# A nanobody against a Porphyromonas DUF190 protein

The target is a DUF190 domain-containing protein from Porphyromonas, possibly just one domain of it. The site spans a face of β-strands, a neighbouring helical stretch and a connecting loop.

Target sequence: MYRVNVSLFIKAQEYQLLDKFLRTTLVPQLRGDEGVAQVDLLEVMAQAPVVEMAQPMDDMVLALLISLEQEQDVEHYLSEVLGERLELLGKTFGERVLYHVTPMRQIAL

Starting nanobody: EVQLVESGGGLVQAGGSLRLSCAASGSLFRLNPVGWYRQAPGKQRVVVASISPNGRTKYSNSVKGRFTISRDNAKNTVYLQMNSLKPEDTAVYYCWLGYHLGHQYWGQGTQVTVSS

Predicted starting complex, target first:
């Protein structure tokens, strides 16, 4: 299992608009993408320091976790698919949302 | 792997301008914030400016109004336009690409020297 985490940073007052966009537009698109096994939305509980961020003014952090089953899908998804999905997010919210993308491999325990 | 290569540093007189460029390899550039740090002699590396994938910018107070960060995602390149340069802007300038989870990539740095 391979996971692509999209961290979303936003002011709490913008959350309702972001939540609506995620539920009606972005998440359905991600779930329809080839090779995507699962999409989860998580709120980060805000007690841990956010690792070095250039823009500390946001007060909510969400994790949009995209699961891919095969390693060969990860680079294609990053290079050909995810950018267009996040560009739509960026055009819709402008400077009100910040996002980071972190690809991860699940380590079996 | 991400590789970052800076260019555009040099010697300039106070009040002058320089434009720094940083070319990045790989797909993570356009998906993540990028920016510039600088390190003056004997000091720690400090943030100068950053820009998110969708254009959100942040500047240190010492450079606001004088420096402009921009990015060209099609070219995997970030720029720093530095105007009204002062001697205190003398430093090595580092291109930076960072993940939110603490992993960071740095360039080798480019020297900027501002003479009075």
């Amino acid at each position: 299992m391979y996971r692509v985490n999209v961290s979303l940073f936003i002011k709490a007052q913008e959350y309702q608009l972001l939540d609506k966009f995620l539920r009606t537009t972005l998440v359905p698109q991600l779930r329809g993408d080839e090779g995507v096994a699962q999409v989860d939305l998580l709120e980060v509980m805000a007690q841990a320091p956010v690792v070095e961020m250039a823009q500390p003014m946001d007060d909510m952090v969400l994790a949009l976790l995209i699961s891919l089953e095969q390693e060969q899908d990860v680079e294609h998804y990053l290079s050909e698919v995810l950018g267009e999905r996040l560009e739509l997010l960026g055009k819709t919210f402008g400077e009100r949302v910040l996002y980071h993308v972190t690809p991860m491999r699940q380590i079996a325990l | 792997e991400v590789q970052l290569v800076e260019s555009g540093g040099g010697l300039v007189q106070a009040g002058g301008s320089l434009r720094l460029s940083c070319a990045a390899s790989g797909s993570l550039f356009r998906l993540n914030p990028v920016g510039w740090y600088r390190q003056a002699p004997g000091k720690q590396r400090v943030v100068v400016a950053s820009i998110s994938p969708n254009g959100r910018t942040k500047y240190s107070n010492s450079v606001k109004g004088r420096f402009t960060i921009s990015r060209d995602n099609a070219k995997n390149t970030v720029y720093l336009q530095m105007n009204s340069l002062k001697p205190e802007d003398t430093a090595v300038y580092y291109c930076w690409l960072g993940y939110h989870l603490g992993h960071q990539y740095w360039g080798q740095g480019t020297q900027v020297t501002v003479s009075s």

Numbering is sequential along each chain rather than by an antibody scheme. Every structure and binding effect described here is predicted by computation, not measured. Each round makes two changes to the incumbent, the best binder so far, so neither change can be judged alone.

## CDR1 and the target's strand and helix

Round 1 makes p.Pro33Asp and p.Gln104Arg, and the model says they weaken the interface. In the incumbent, Pro33 rests against target His100, while Gln104 only grazes target Glu52. The variant has no reliable pose, so its contacts are unknown; replacing a rigid ring with a charge may unsettle CDR1.

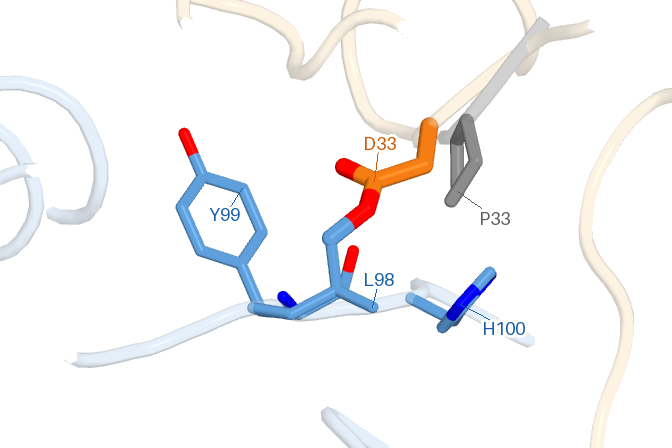
The p.Pro33Asp change near target Leu98, Tyr99 and His100, with the old side chain gray, the new one orange and target residues blue. In every panel, a dashed line is a polar contact in that particular model; the text counts only contacts that most of the models share.

Carrying p.Arg30Gln and p.Leu31Ser, the round 2 binder is predicted to bind worse than the incumbent. Arg30 hydrogen-bonds to the backbone of target Ser79, and Leu31 lies against target Leu78 and Val101. The variant cannot be placed confidently, but a small, polar serine would plausibly leave that hydrophobic patch uncovered.

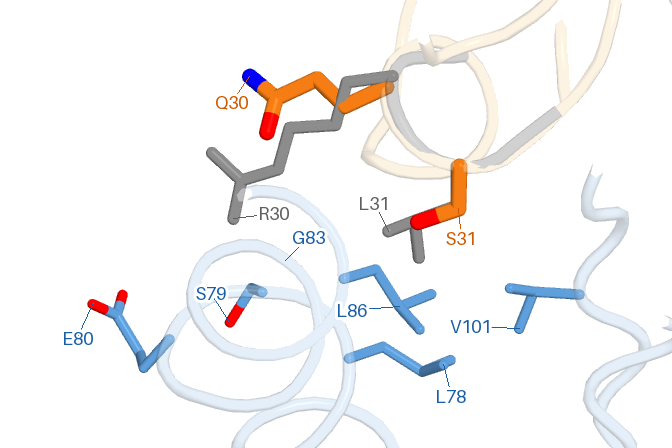
The p.Leu31Ser and p.Arg30Gln changes, overlaid on the incumbent's pose, near target Leu78, Ser79 and Val101.

With p.Leu31Phe and p.Arg56Ser in round 3, the binder is expected to bind less readily. Phenylalanine keeps position 31 hydrophobic but alters its shape. Serine is too short to reproduce Arg56's contacts with target Gln55, Glu95 and Leu98, or its salt bridge to target Asp58. No dependable pose emerges.

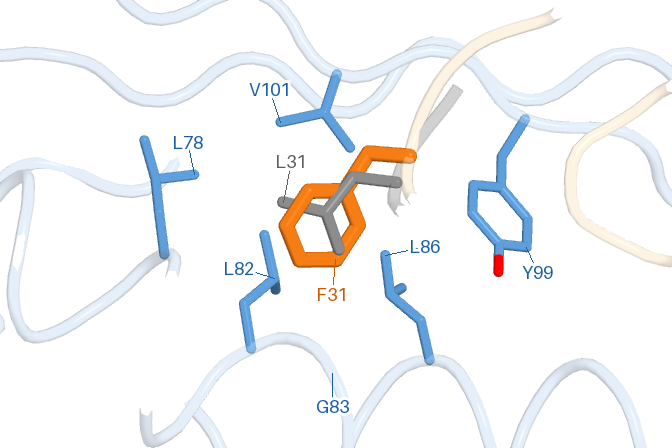
The p.Leu31Phe change near target Leu78, Leu82 and Val101.

Round 4's p.Leu31Trp and p.His100Thr variant has a lower predicted affinity than the incumbent. Binder His100 hydrogen-bonds to target Ser7 and leans on target Phe9 and His100. Threonine may not reach as far, and tryptophan may crowd leucine's place, though the uncertain pose confirms neither.

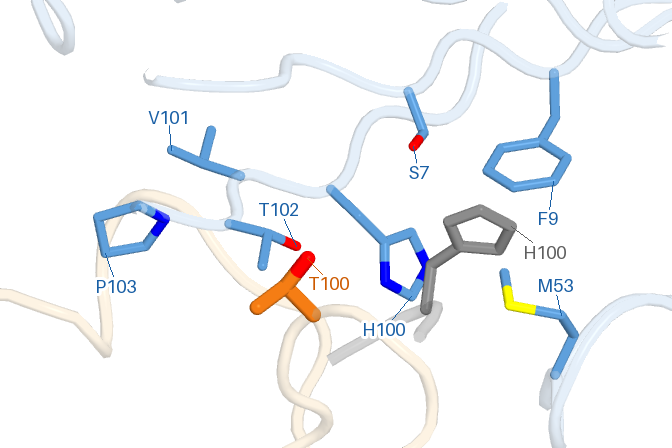
The p.His100Thr change, overlaid on the incumbent's pose, near target Ser7, Phe9 and His100.

## CDR2 and CDR3 along the strands

The model says round 5's p.Pro33Ala and p.Ser52Asn weaken the interface. Ser52 only brushes target Leu98, whereas Pro33 sits on target His100. The variant's placement is unresolved. Alanine brings no charge, so if position 33 is responsible here and in round 1, the shared cause may be losing proline's ring.

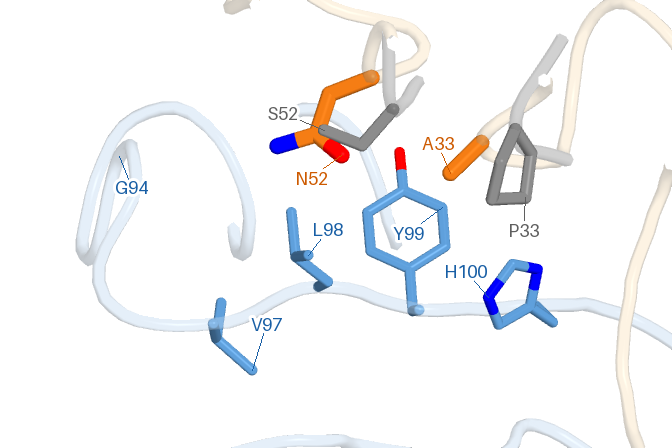
The p.Pro33Ala and p.Ser52Asn changes near target Leu98, Tyr99 and His100.

Carrying p.Pro53Glu and p.Leu101Arg, the round 6 binder is predicted to bind far worse. Pro53 lies against target Tyr99, and Leu101 against target Thr102. Both nonpolar side chains become charged ones, which are costly to bury, and no trustworthy pose results.

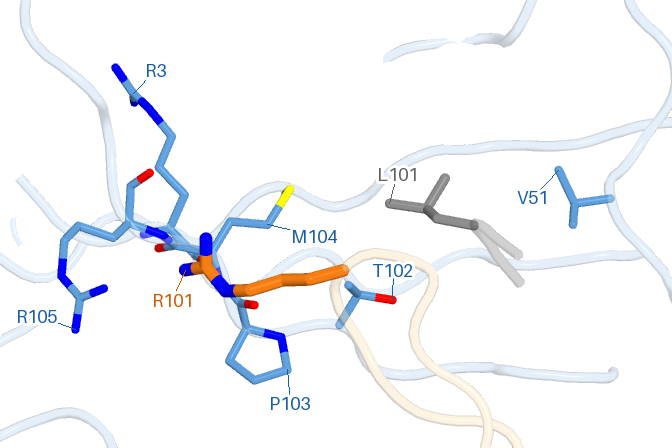
The p.Leu101Arg change, overlaid on the incumbent's pose, near target Thr102, Pro103 and Met104.

With p.Gly98Glu and p.Leu101His in round 7, the binder is expected to bind more readily. Position 101 moves from target Thr102 to target His100, where the new histidine both packs and hydrogen-bonds. Gly98 grazed target His100; Glu98 instead grazes target Val51 and Glu52. Binder Tyr99 gains a backbone hydrogen bond to target Thr102, while binder Tyr37 loses its bond to target Glu52. CDR3 seems to settle better along the strand, and this variant becomes the incumbent.

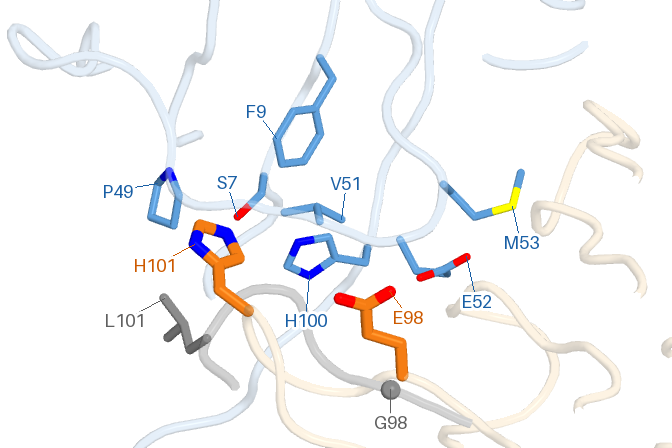
The p.Leu101His and p.Gly98Glu changes near target Val51, Glu52 and His100.

Round 8's p.Ser52Trp and p.Asn54Leu variant has a higher predicted affinity. Where serine hardly reached the target, Trp52 covers target Ala54, Leu98 and Tyr99. Leu54 gives up asparagine's hydrogen bond to the target Gly94 backbone, keeps target Gly90 and Tyr99, and adds target Leu89. Framework Val47 also meets target Met53. Burying more nonpolar surface probably outweighs the lost bond, and both changes are carried forward.

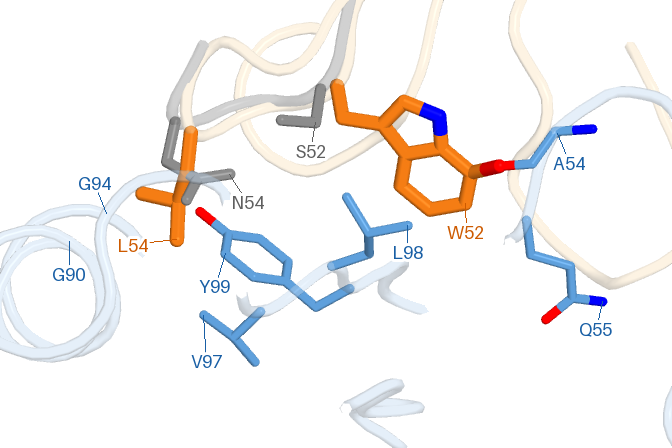
The p.Asn54Leu and p.Ser52Trp changes near target Ala54, Gly90, Leu98 and Tyr99.

The model says p.Arg30Ser and p.Arg56Tyr, in round 9, leave the interface about as strong as before. Arg30 by now only skims target Ser79 and Gly83, and serine makes no lasting contact. Tyr56 loses arginine's hydrogen bond to the target Glu95 backbone but still lies on target Glu95 and Leu98, which may be enough. The incumbent stays.

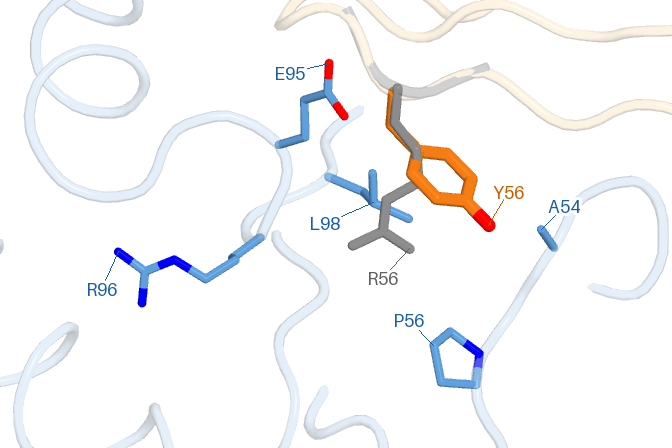
The p.Arg56Tyr change near target Glu95, Arg96 and Leu98.

## Around target Tyr99 to Thr102

Carrying p.Ser50Ala and p.Tyr99Thr, the round 10 binder is predicted to bind far worse. Position 50 grazes target Met53 either way, but Thr99 lacks the backbone hydrogen bond to target Thr102. Binder Asn32 also loses packing on target His100, and Trp52 on target Tyr99, although binder His100 regains its bond to target Ser7. A side chain can influence where its backbone sits, which may explain the spreading losses.

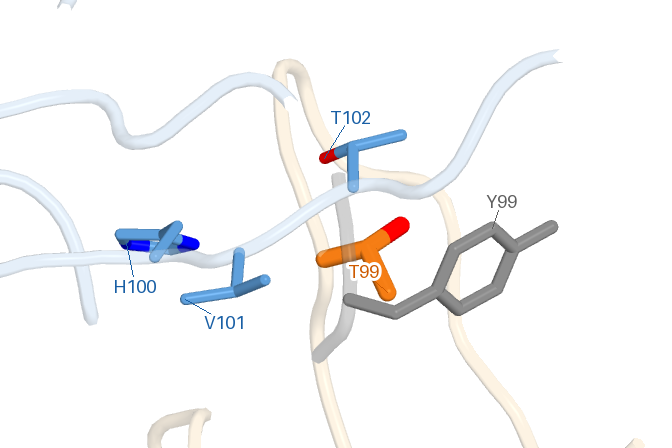
The p.Tyr99Thr change near target His100, Val101 and Thr102.

With p.Arg30Ser and p.Asn32Leu in round 11, the binder is expected to bind much less readily. Asn32 rests on target His100 and hydrogen-bonds to the target Val101 backbone, which a leucine side chain cannot do. The new pose is uncertain, but Ser30 was tolerated in round 9's pairing, so suspicion falls on position 32.

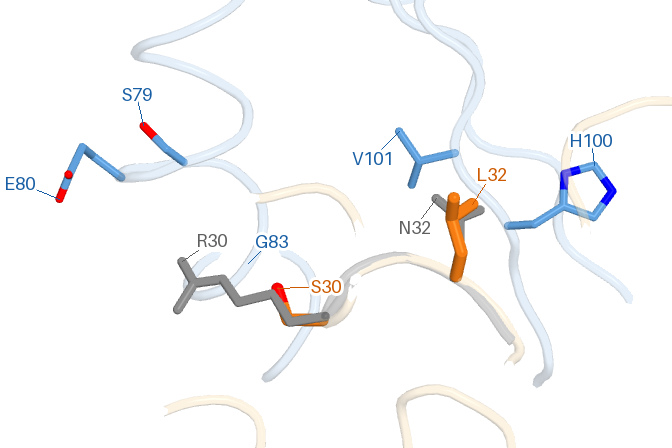
The p.Asn32Leu and p.Arg30Ser changes, overlaid on the incumbent's pose, near target Ser79, His100 and Val101.

Round 12's p.Leu54Asn and p.Tyr99Trp variant has a far lower predicted affinity. Asn54 hydrogen-bonds to the backbone of target Gly94 and Val97 but surrenders leucine's packing on target Leu89, Gly90 and Tyr99. Trp99 keeps the backbone bond to target Thr102 and adds packing there. The contacts therefore point toward position 54, where hydrogen bonds seem a poor substitute for hydrophobic cover.

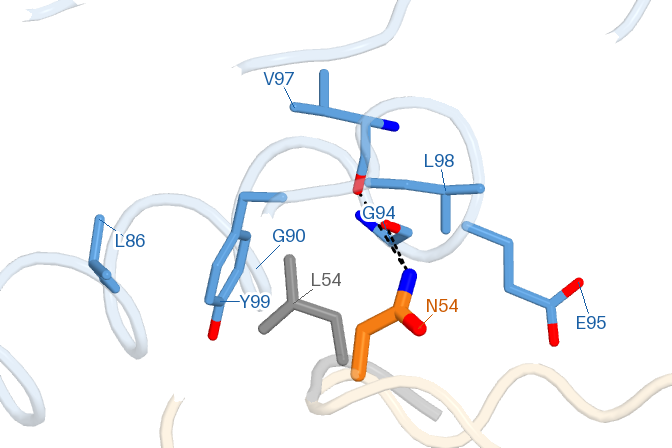
The p.Leu54Asn change near target Gly90, Gly94, Val97 and Tyr99.

The model says round 13's p.Leu31His and p.Pro53Ile greatly weaken the interface. Leu31 now nestles among target Leu78, Leu82 and Val101, unpromising surroundings for a polar ring. Isoleucine stays nonpolar but lacks the backbone constraint of Pro53, which sits on target Tyr99. The variant finds no convincing pose.

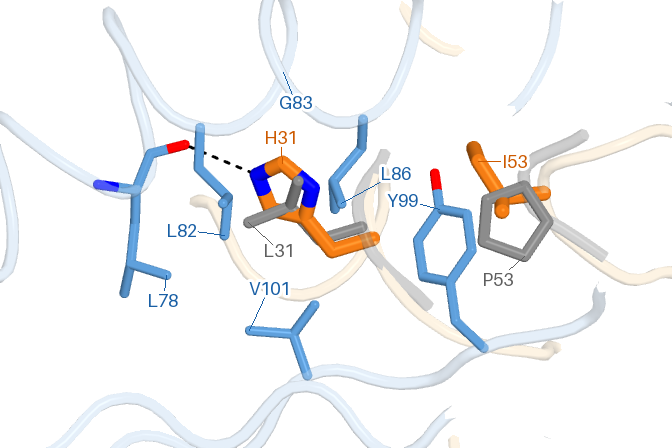
The p.Leu31His and p.Pro53Ile changes near target Leu78, Leu82, Tyr99 and Val101.

Carrying p.Leu31Phe and p.Trp52Ser, the round 14 binder is predicted to bind far worse. Serine removes the broad ring covering target Ala54, Leu98 and Tyr99, and phenylalanine again replaces the leucine between helix and strand. Without a reliable pose, the cost cannot be assigned to either.

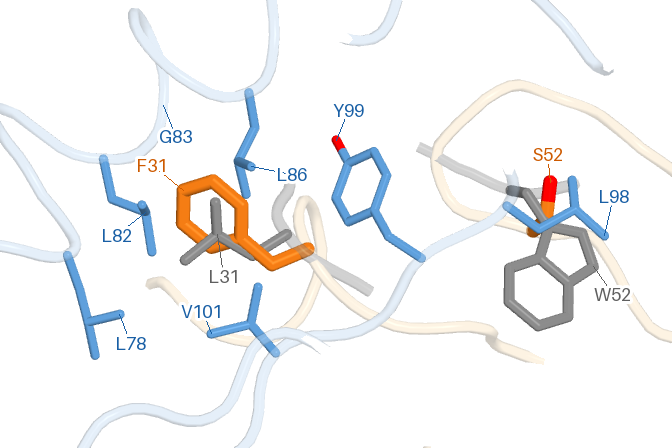
The p.Leu31Phe and p.Trp52Ser changes near target Leu78, Leu82, Leu98 and Tyr99.

## The rim of the site

With p.Arg30Lys and p.His100Trp in round 15, the binder is expected to bind more readily. Where arginine only skimmed the helix, Lys30 packs against target Ser79 and hydrogen-bonds to its backbone. Binder His100 now touches just target Thr102, and the larger tryptophan extends to target Met104. Trp52 also picks up target Phe9. Both flanks appear to fit more closely, and the variant becomes the incumbent.

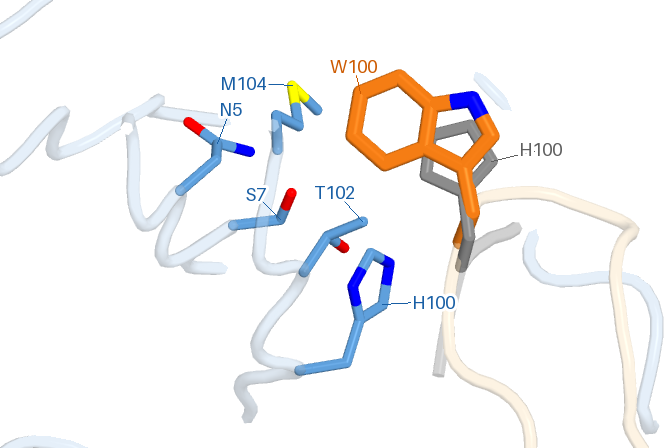
The p.His100Trp change near target Ser7, Thr102 and Met104.

Round 16's p.Arg56Tyr and p.Gly102Leu variant has a far lower predicted affinity. Tyr56 loses the backbone bond to target Glu95 but keeps its packing, as in round 9, and position 102 grazes target Val51 either way. Elsewhere, binder His101 loses packing on target Phe9 and His100, and binder Leu28 leaves target Leu78. One inference is that CDR3 needs glycine's flexibility to position its neighbour.

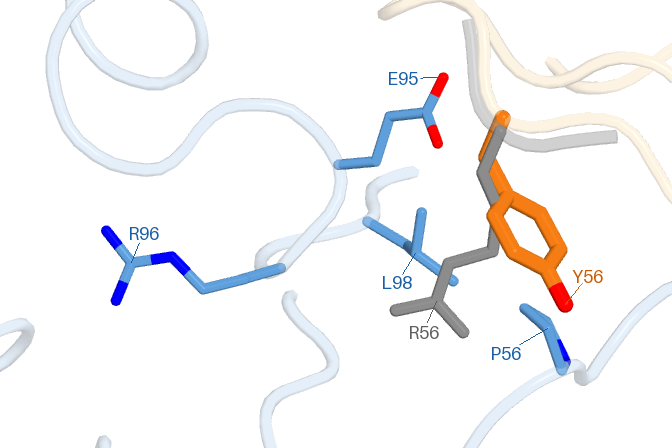
The p.Arg56Tyr change near target Glu95, Arg96 and Leu98.

The model says round 17's p.Ser50Arg and p.Gly55Asp greatly weaken the interface. Ser50 and Gly55 only brush target Met53 and Glu95, respectively, and neither replacement holds a contact. Trp52 loses target Phe9 and Tyr99, and Leu28 loses target Leu78. The small residues may matter for shaping CDR2, though the contacts do not show how.

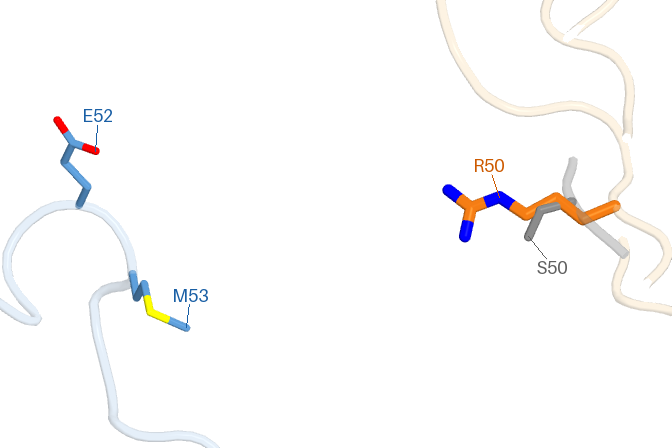
The p.Ser50Arg change near target Glu52 and Met53.

Carrying p.Ser50Tyr and p.Pro53Leu, the round 18 binder is predicted to bind far worse. Tyrosine adds bulk near target Met53, and leucine replaces the proline on target Tyr99. The pose is too uncertain to interpret. Crowding alone cannot explain position 50, since alanine also appeared in a poorer variant.

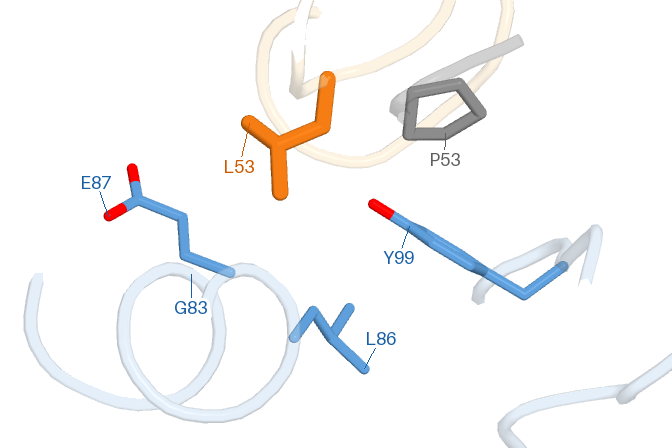
The p.Pro53Leu change near target Leu86, Glu87 and Tyr99.

With p.Ser27Leu and p.Pro53Asp in round 19, the binder is expected to bind much less readily. Leu27 touches target Glu75 and Leu78 but loses serine's hydrogen bond to Glu75 and its contact with target Ser79. Asp53 keeps packing on target Tyr99 and adds a hydrogen bond. Binder Leu54 trades target Leu89 for Glu87, while Leu28 and Lys30 lose packing on the helix, suggesting that both loops slip.

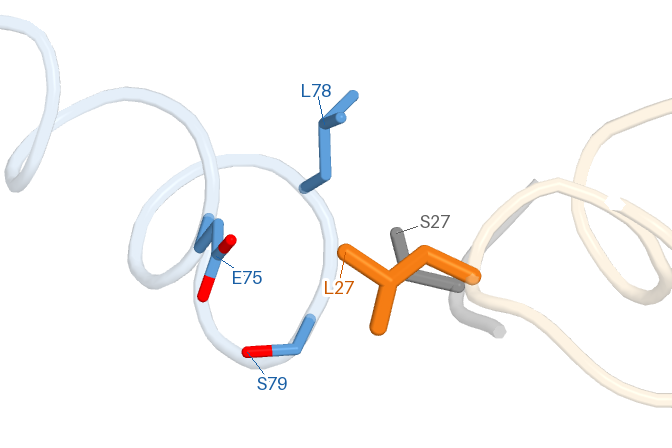
The p.Ser27Leu change near target Glu75, Leu78 and Ser79.

## What the target asks of a binder

The best design is the round 15 incumbent, carrying p.Arg30Lys, p.Ser52Trp, p.Asn54Leu, p.Gly98Glu, p.His100Trp and p.Leu101His. It has a confidently modelled interface and is predicted to bind far better than the starting nanobody.

Final sequence: EVQLVESGGGLVQAGGSLRLSCAASGSLFKLNPVGWYRQAPGKQRVVVASIWPLGRTKYSNSVKGRFTISRDNAKNTVYLQMNSLKPEDTAVYYCWLEYWHGHQYWGQGTQVTVSS

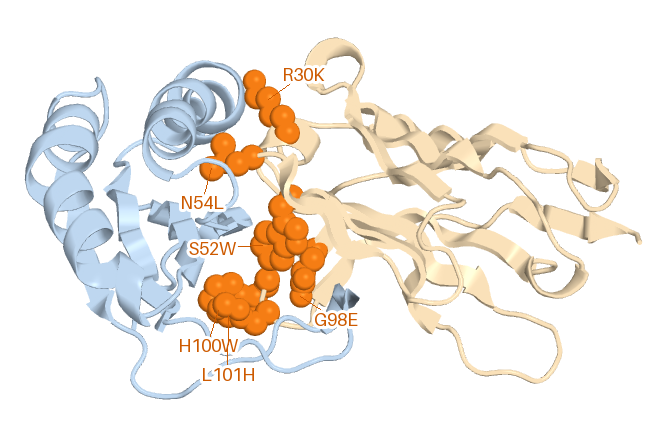
The whole final complex, with the target pale blue, the binder pale orange and side chains that differ from the start as orange spheres.

The predictions favor hydrophobic cover around the target strand from Leu98 to Met104, secured by hydrogen bonds to its backbone. In CDR1, that means leucine at 31 against target Leu78, Leu82 and Val101, asparagine at 32 bonding to target Val101, and proline at 33. Ser27 and Lys30 add hydrogen bonds to the helix.

In CDR2, they favor a large aromatic at 52, proline at 53 and leucine at 54, all surrounding target Tyr99. In CDR3, Tyr99 supplies a backbone bond to target Thr102, Trp100 reaches target Met104, and His101 pairs with target His100. Binder Glu98 sits close to the like-charged target Glu52, so it may be a passenger rather than an asset.

Because the changes come in pairs, the warnings are provisional. The predictions argue against polar or aromatic residues at 31, trading away the nonpolar side chains at 52 and 54, and replacing either proline. They also favor keeping Ser50, Gly55 and Gly102, which hardly touch the target but may hold the contacting residues in place.